Client: My target is CcmA, a cell shape determination protein from Halalkalibacter, or possibly one domain of it. The binder is an antibody Fv.

Target: MNMISTNGQEEDMVIECDTLLTGTFNGNLTVLPGAKLCLDALLHGDLYLKKNSIVTIQSTIVGNIYNEGARVELMGLVEGEMIEV

Starting design: VH: DVQLQESGPSLVKPSQTLSLTCSVTGDSIKRGAWSWIRKFPGNRLEYMGYVWNDTITFYNPSLKSRISITRDTSKNQYYLDLNSVTTEDTATYYCANNRLNYWGQGTLVTVSA VL: DIVLTQSPATLSVTPGNSVSLSCRASQSIEDGLHWYQQKSHESPRLLIKYADELESGIPSRFRGRGRGTRFRLSINSVETEDFGMYFCQQGYTLPLTFGGGTKLEIK

Predicted complex (target, then binder):
Amino acid sequence: MNMISTNGQEEDMVIECDTLLTGTFNGNLTVLPGAKLCLDALLHGDLYLKKNSIVTIQSTIVGNIYNEGARVELMGLVEGEMIEV
Amino acid sequence: DVQLQESGPSLVKPSQTLSLTCSVTGDSIKRGAWSWIRKFPGNRLEYMGYVWNDTITFYNPSLKSRISITRDTSKNQYYLDLNSVTTEDTATYYCANNRLNYWGQGTLVTVSA
Amino acid sequence: DIVLTQSPATLSVTPGNSVSLSCRASQSIEDGLHWYQQKSHESPRLLIKYADELESGIPSRFRGRGRGTRFRLSINSVETEDFGMYFCQQGYTLPLTFGGGTKLEIK
Repeated sequence: MNMISTNGQEEDMVIECDTLLTGTFNGNLTVLPGAKLCLDALLHGDLYLKKNSIVTIQSTIVGNIYNEGARVELMGLVEGEMIEV
Repeated sequence: DVQLQESGPSLVKPSQTLSLTCSVTGDSIKRGAWSWIRKFPGNRLEYMGYVWNDTITFYNPSLKSRISITRDTSKNQYYLDLNSVTTEDTATYYCANNRLNYWGQGTLVTVSA
Repeated sequence: DIVLTQSPATLSVTPGNSVSLSCRASQSIEDGLHWYQQKSHESPRLLIKYADELESGIPSRFRGRGRGTRFRLSINSVETEDFGMYFCQQGYTLPLTFGGGTKLEIK
């Protein structure tokens, strides 16, 4: 399990394996098939979820979630929309 | 131009259910989360919860199982039900959008015997 | 729950002077701190989002700063329309929580 703590760097990231993300993330996230993301970070960006990915959201997403058939456990707030793609 | 407006009774007796309606114009309640917040006498604000769709809600644990937030997308309205009220539930109740940048005008609900 | 502590409780100022209001969080909330103004008989009005981003339509004399646990709202050259209550609110994690408020009043 990757444990990543970010401090607001502006870059996009691809989650390829089970990951815990904390802190502040400025950028878009993509979660690949088979990966699980525990998002405990304030996300200034959009979240792209591929088919057969899993995300647990424990803080706030400022942007949108683009969901291609992932399992989403929402325990936080999404200020944008959840869009099925 | 999103506008929200609370409506409902201004006086509720203890042990009854407080029921409020938020009417939304200028945006569809199908998009995003829609919130209720209350302000007690003495300027204490409490976030009560949100409804997102028919299955995704959040309720503040401080309200335990007394709270229910629902919506009717055909009327573009969402609702607050607060069961078993006491005088400590006397507050001004606000509805607000997901970003909390649009608020209703607020409605004072007094709980009194 | 994250506790937000605002100080001072009351701040008296002569119009034209500048003020700074403080909000302290019981744990890090990153930049997830928002500021609201509430005048008598009105709903809260969002001023600053995410610590330092000015909401559309808010005068530039309002400025926010901070990160982590310590945040400030500055009002440069206070105008008579600025008197009222000011609340901070954390939007980092649920339940969302508010500070106890600072009353800005005329000296």

Where is the site?

Consultant: It spans strands and loops around the target's Thr24, Leu42, His44, Thr60 and Val62, plus the stretch from Leu74 to Met82. Numbering is sequential along each chain, not by an antibody scheme. All structures and binding outcomes here are computed predictions, not measurements.

Client: Is phenylalanine in place of heavy-chain Arg99, in CDR-H3, tolerated without loss of affinity?

Consultant: No, predicted affinity falls sharply. The arginine forms a salt bridge with the target's Glu79 and hydrogen-bonds to the backbone of its Val62. Phenylalanine can do neither, which may explain why this candidate has no reliable modelled complex.

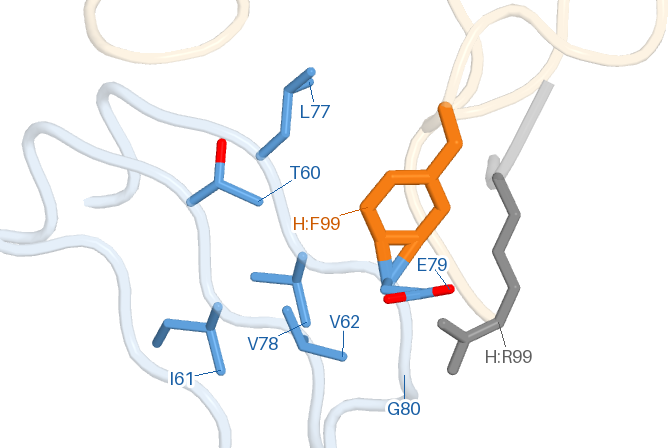
Phenylalanine (orange) in place of heavy-chain Arg99 (gray), with target residues including Val62 and Glu79 (blue). The close-ups each come from a single predicted structure, whose polar contacts are dashed; the text follows the consensus of the predictions, so the two can differ.

Client: Would a candidate with phenylalanine in place of heavy-chain Trp52, in CDR-H2, beat the best design so far?

Consultant: Most likely, yes, and the mutation is kept. Tryptophan rests against the target's Leu74, Val78, Glu81 and Met82. Phenylalanine retains the hydrophobic partners and gives up the glutamate, so the smaller ring may fit this nonpolar patch more neatly.

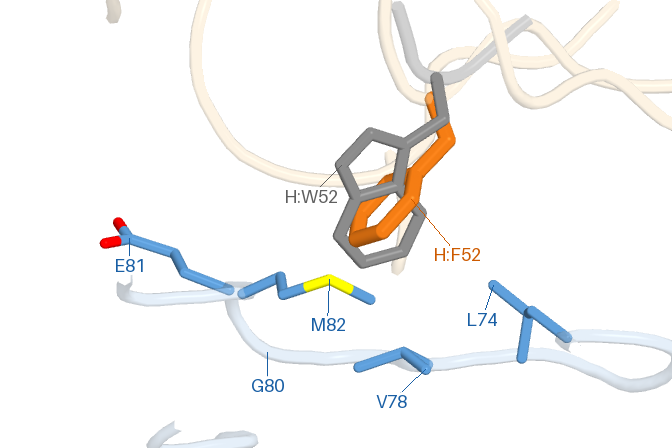
Phenylalanine in place of heavy-chain Trp52, with target Leu74, Val78, Glu81 and Met82.

Client: With serine in place of light-chain Leu96, in CDR-L3, does binding drop?

Consultant: Yes, predicted binding drops steeply. The leucine only grazes the target's Leu77, yet the serine candidate cannot be placed with confidence. So slight a contact does not explain the loss; perhaps leucine supports the neighbouring loops.

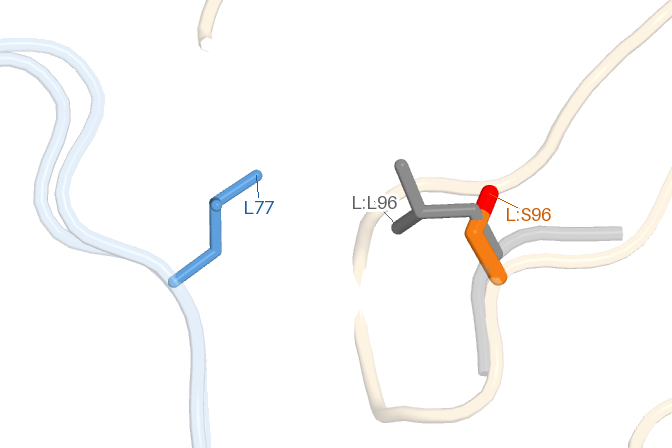
Serine in place of light-chain Leu96, with target Leu77.

Client: How does methionine in place of light-chain Tyr50, in CDR-L2, compare with the best design so far?

Consultant: It is predicted to bind far worse. Tyrosine lies across the target's Leu42, His44, Val62 and Glu79, and hydrogen-bonds to that glutamate. Methionine yields no convincing complex, plausibly because it lacks both the flat ring and the hydroxyl.

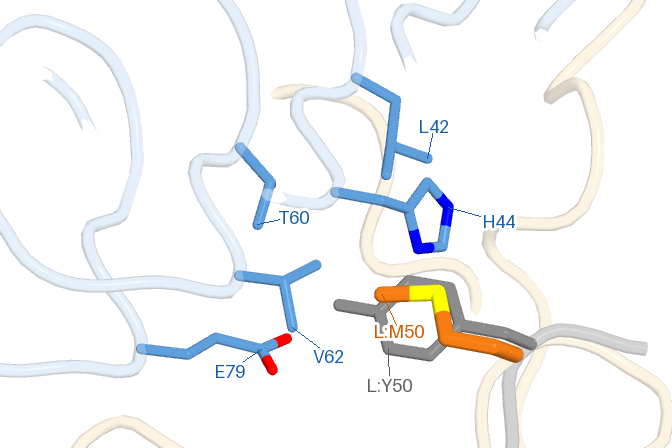
Methionine in place of light-chain Tyr50, with target Leu42, His44, Val62 and Glu79.

Client: Is a candidate with leucine in place of light-chain Asp31, in CDR-L1, worse at binding?

Consultant: Yes, much worse in the prediction. Aspartate touches the target's His44 and hydrogen-bonds to it. Leucine is similar in size but cannot form that bond, a possible reason the binding arrangement becomes uncertain.

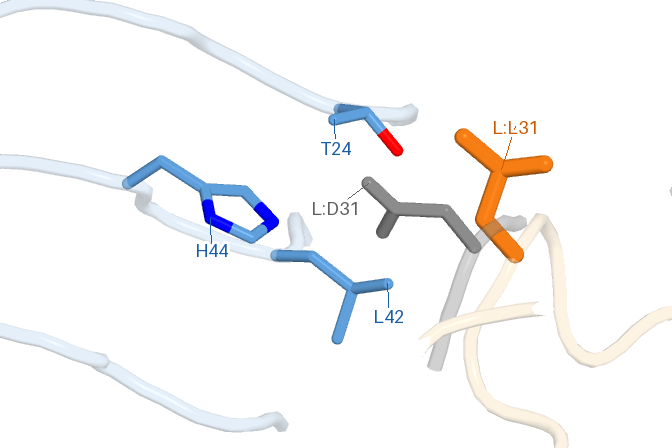
Leucine in place of light-chain Asp31, with target Thr24, Leu42 and His44.

Client: How does valine in place of heavy-chain Ala33, in CDR-H1, affect the binder?

Consultant: It probably underperforms the best design so far. Alanine just brushes the target's Leu77 and Val78. Valine sits more firmly against Leu77, but light-chain Asp31 stops packing against the target's His44. The branched side chain may shift the wider fit.

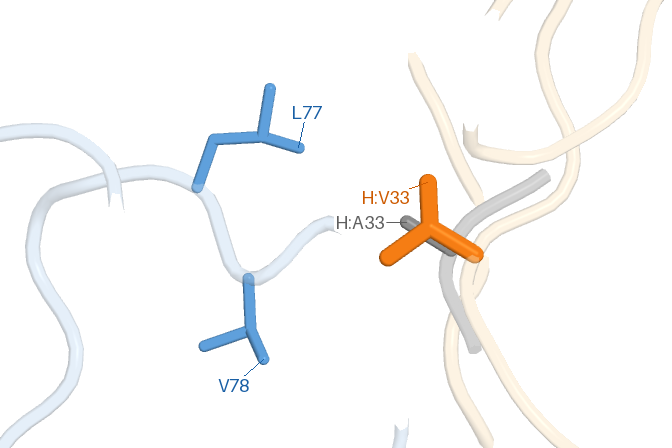
Valine in place of heavy-chain Ala33, with target Leu77 and Val78.

Client: Are aspartate in place of light-chain Tyr50 and asparagine in place of light-chain Tyr92, in CDR-L3, tolerated together?

Consultant: No, much of the predicted affinity is lost. Both rings normally lean on the target's Leu42, and Tyr92 also bonds through its backbone to the target's Ser59. No dependable complex emerges with the small polar replacements. Lost aromatic packing is a likely cause, though the blame cannot be divided.

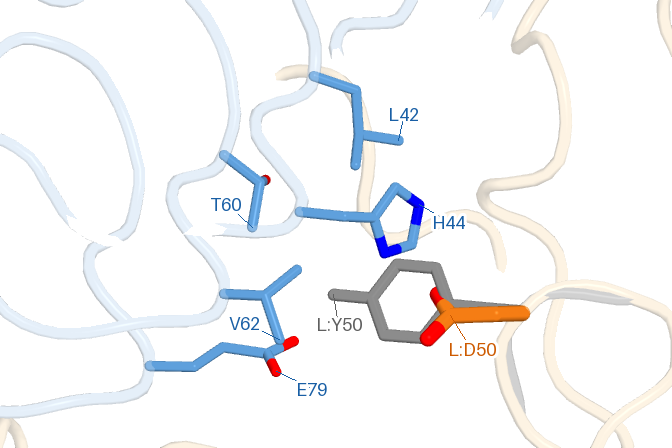
Aspartate in place of light-chain Tyr50, laid onto the earlier design's pose, with target Leu42, His44 and Glu79.

Client: Would asparagine in place of heavy-chain Tyr50, in CDR-H2, plus aspartate in place of light-chain Tyr50 beat the best design so far?

Consultant: Probably not; it would fall far short. The heavy-chain tyrosine meets the target's Leu77 and hydrogen-bonds to its Gly76 backbone. With both rings gone, the binder's position is unresolved. The aspartate might also repel the target's Glu79, but neither mutation is seen alone.

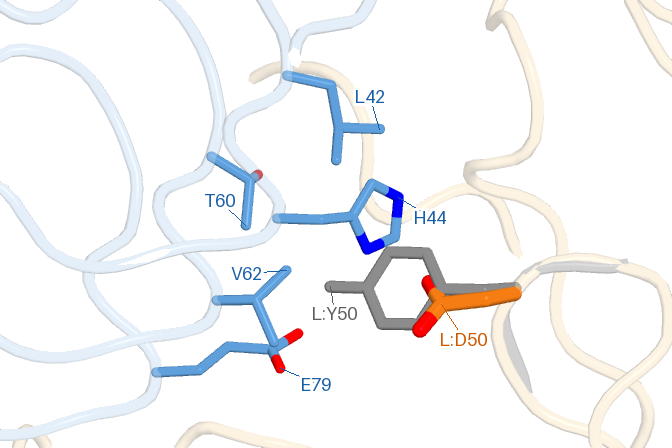
Aspartate in place of light-chain Tyr50, overlaid on the earlier design's pose, with target His44, Val62 and Glu79.

Client: Does binding drop with tyrosine in place of light-chain Asp31?

Consultant: Yes, computed binding drops a long way. The ring settles against the target's Thr24 and abandons its His44, while light-chain Arg67 loses its hydrogen bond to that threonine. New packing apparently cannot replace these polar links.

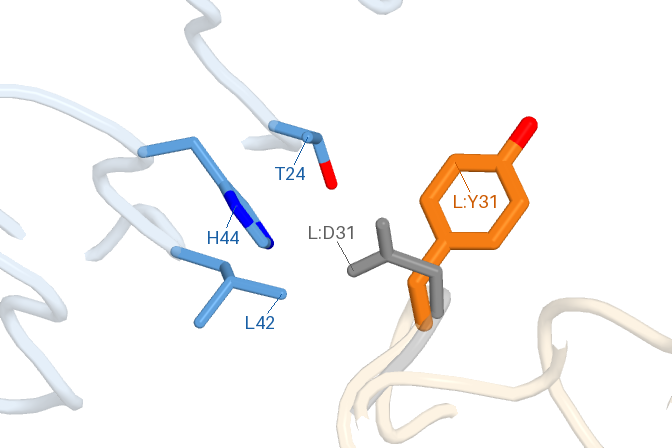
Tyrosine in place of light-chain Asp31, with target Thr24, Leu42 and His44.

Client: How does glutamate in place of light-chain Asp31 compare?

Consultant: It is expected to bind worse than the best design so far, though the loss is milder than with leucine or tyrosine. Glutamate keeps the hydrogen bond to the target's His44, adds one to its Thr24 and touches its Leu42. These contacts do not explain the decline; the longer, more flexible side chain may be costlier to hold in place.

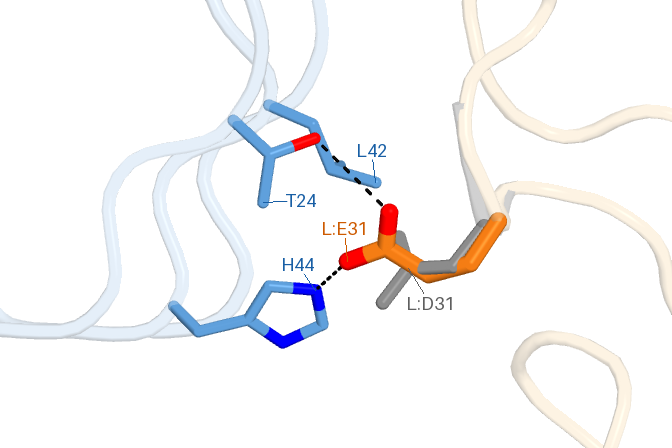
Glutamate in place of light-chain Asp31, with target Thr24, Leu42 and His44.

Client: Is serine in place of heavy-chain Ala33 worse for binding?

Consultant: Yes, it is predicted to be worse. Like alanine, serine hardly reaches the target's Leu77 and Val78, so the contacts offer no clear reason. Its hydroxyl may lack a partner there.

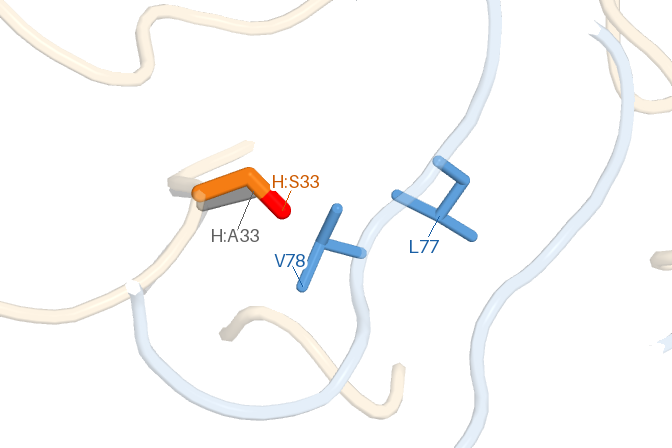
Serine in place of heavy-chain Ala33, with target Leu77 and Val78.

Client: What is the effect of tyrosine in place of heavy-chain Ile56, in CDR-H2?

Consultant: It probably outperforms the best design so far, and it is carried forward. Isoleucine only skims the target's Leu74. Tyrosine reaches its Val72, Leu74 and Met82 and hydrogen-bonds to the Val72 backbone. The longer side chain seems to cover unused hydrophobic surface while anchoring its tip.

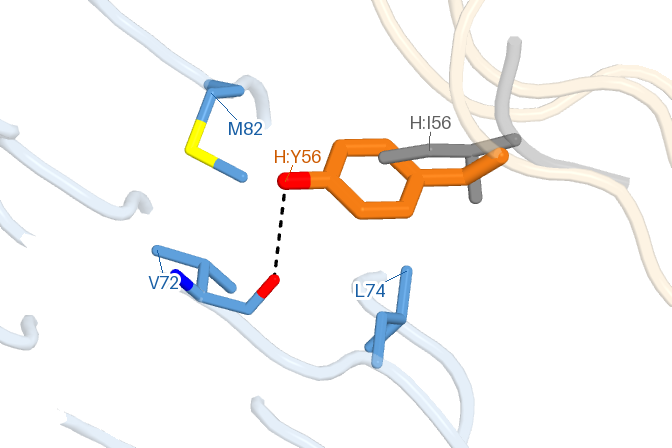
Tyrosine in place of heavy-chain Ile56, with target Val72, Leu74 and Met82.

Client: Is glutamine in place of heavy-chain Ala33 tolerated?

Consultant: No, modelled affinity falls heavily. Glutamine presses against the target's Leu77 and Val78 and bonds to the Val78 backbone. However, heavy-chain Arg99 loses its bond to the target's Val62, and light-chain Asp31 its packing against the target's His44. The local gain may come at the expense of the overall fit.

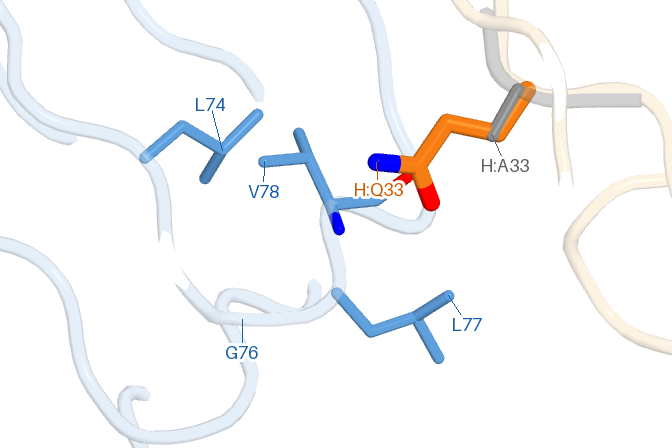
Glutamine in place of heavy-chain Ala33, with target Gly76, Leu77 and Val78.

Client: Would lysine in place of heavy-chain Gly32, together with glutamine in place of heavy-chain Ala33, beat the best design so far?

Consultant: Most likely, yes, and both are kept. Lysine lies against the target's Glu81, which glycine scarcely reaches, and glutamine now bonds to the target backbone at Gly76 and Val78. Further bonds to that backbone come from heavy-chain Arg31, at Met82, and heavy-chain Asn98, at Val78 and Gly80. Heavy-chain Tyr50 and Phe52 give up some packing, and heavy-chain Arg99 again loses its backbone bond.

Since glutamine alone does so poorly, the lysine appears to make it useful, perhaps by reshaping CDR-H1 as the flexible glycine goes. What lysine would do alone is unknown.

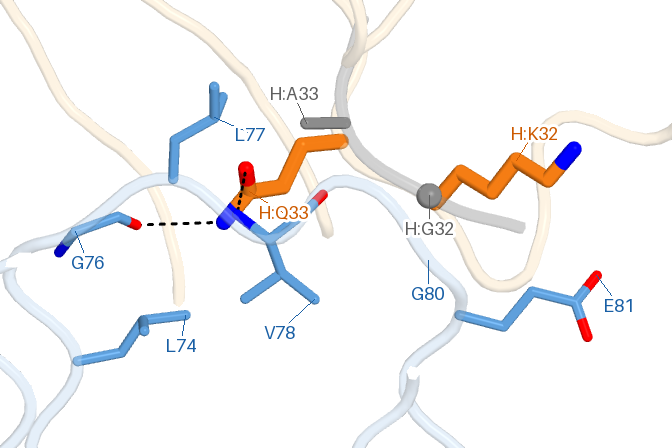
Lysine and glutamine in place of heavy-chain Gly32 and Ala33, with target Gly76, Leu77, Val78 and Glu81.

Client: Does binding drop with isoleucine in place of light-chain Tyr50?

Consultant: Yes, the predicted drop is large. Isoleucine retains only the contact with the target's His44, losing its Leu42, Val62 and Glu79. As with methionine, being hydrophobic seems insufficient here.

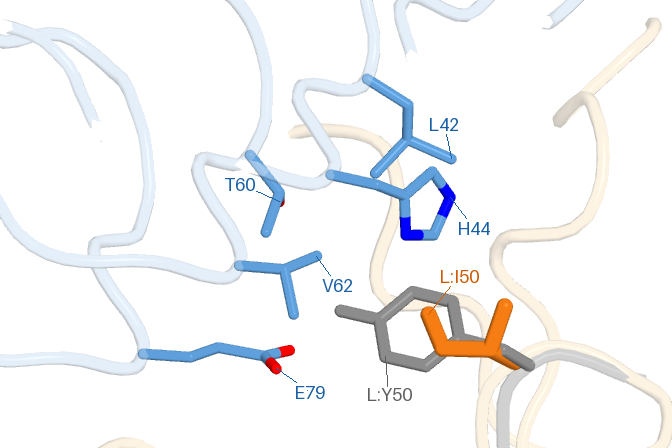
Isoleucine in place of light-chain Tyr50, with target Leu42, His44, Val62 and Glu79.

Client: With proline in place of heavy-chain Asn98, in CDR-H3, and alanine in place of light-chain Gly32, in CDR-L1, how does the binder compare?

Consultant: It is predicted to bind comparably, so the best design so far stands. Proline still touches the target's Glu79 but loses asparagine's bonds to the target backbone from Val78 to Gly80. Alanine, like glycine, only grazes the target's Leu42. Heavy-chain Gln33 and light-chain Tyr92 also lose hydrogen bonds, while a new salt bridge from light-chain Lys49 to the target's Glu79 may compensate.

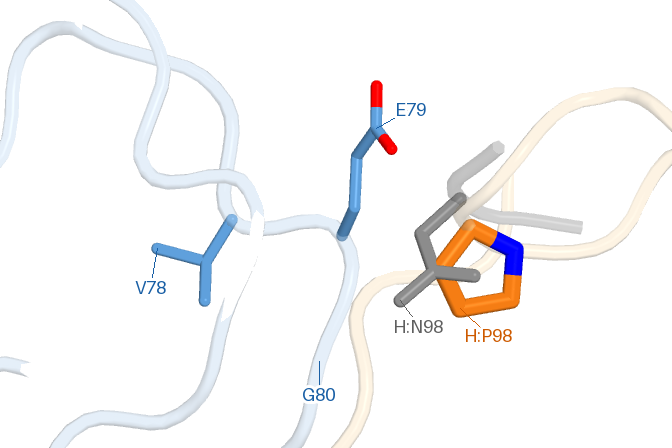
Proline in place of heavy-chain Asn98, with target Val78, Glu79 and Gly80.

Client: Which design is best overall?

Consultant: The one with phenylalanine in place of Trp52, tyrosine in place of Ile56, lysine in place of Gly32 and glutamine in place of Ala33, all heavy-chain mutations. It is predicted to bind far better than the start, with a confidently modelled interface.

Final design: VH: DVQLQESGPSLVKPSQTLSLTCSVTGDSIKRKQWSWIRKFPGNRLEYMGYVFNDTYTFYNPSLKSRISITRDTSKNQYYLDLNSVTTEDTATYYCANNRLNYWGQGTLVTVSA VL: DIVLTQSPATLSVTPGNSVSLSCRASQSIEDGLHWYQQKSHESPRLLIKYADELESGIPSRFRGRGRGTRFRLSINSVETEDFGMYFCQQGYTLPLTFGGGTKLEIK

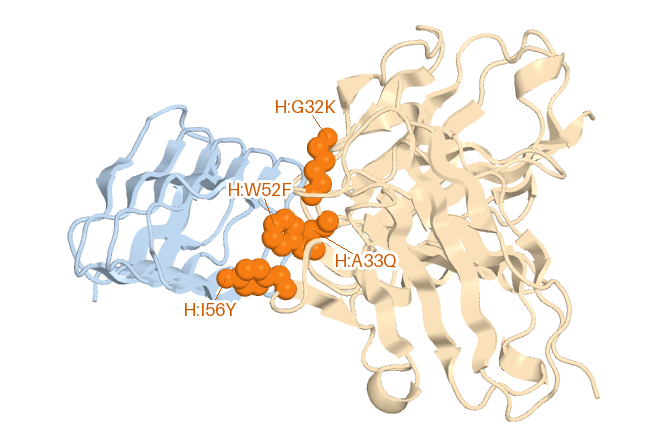
The whole final complex, with the target pale blue, the binder pale orange and the side chains that differ from the start as orange spheres.

Client: What does this target want from a binder?

Consultant: The predictions favor aromatic rings on its hydrophobic patches: heavy-chain Phe52 and Tyr56 around the target's Val72, Leu74 and Met82, and light-chain Tyr50, probably helped by light-chain Tyr92, around its Leu42. They also favor a short acid, light-chain Asp31, at the target's His44, a positive heavy-chain Arg99 near its Glu79, and heavy-chain Lys32 with Gln33 along its loop from Gly76 onward.

They argue against replacing light-chain Tyr50 with an aliphatic side chain, making light-chain Asp31 longer or nonpolar, putting serine in place of light-chain Leu96, or changing heavy-chain Ala33 on its own. Extra contacts do not by themselves improve predicted binding, so neighbouring mutations are best judged together and across the whole interface.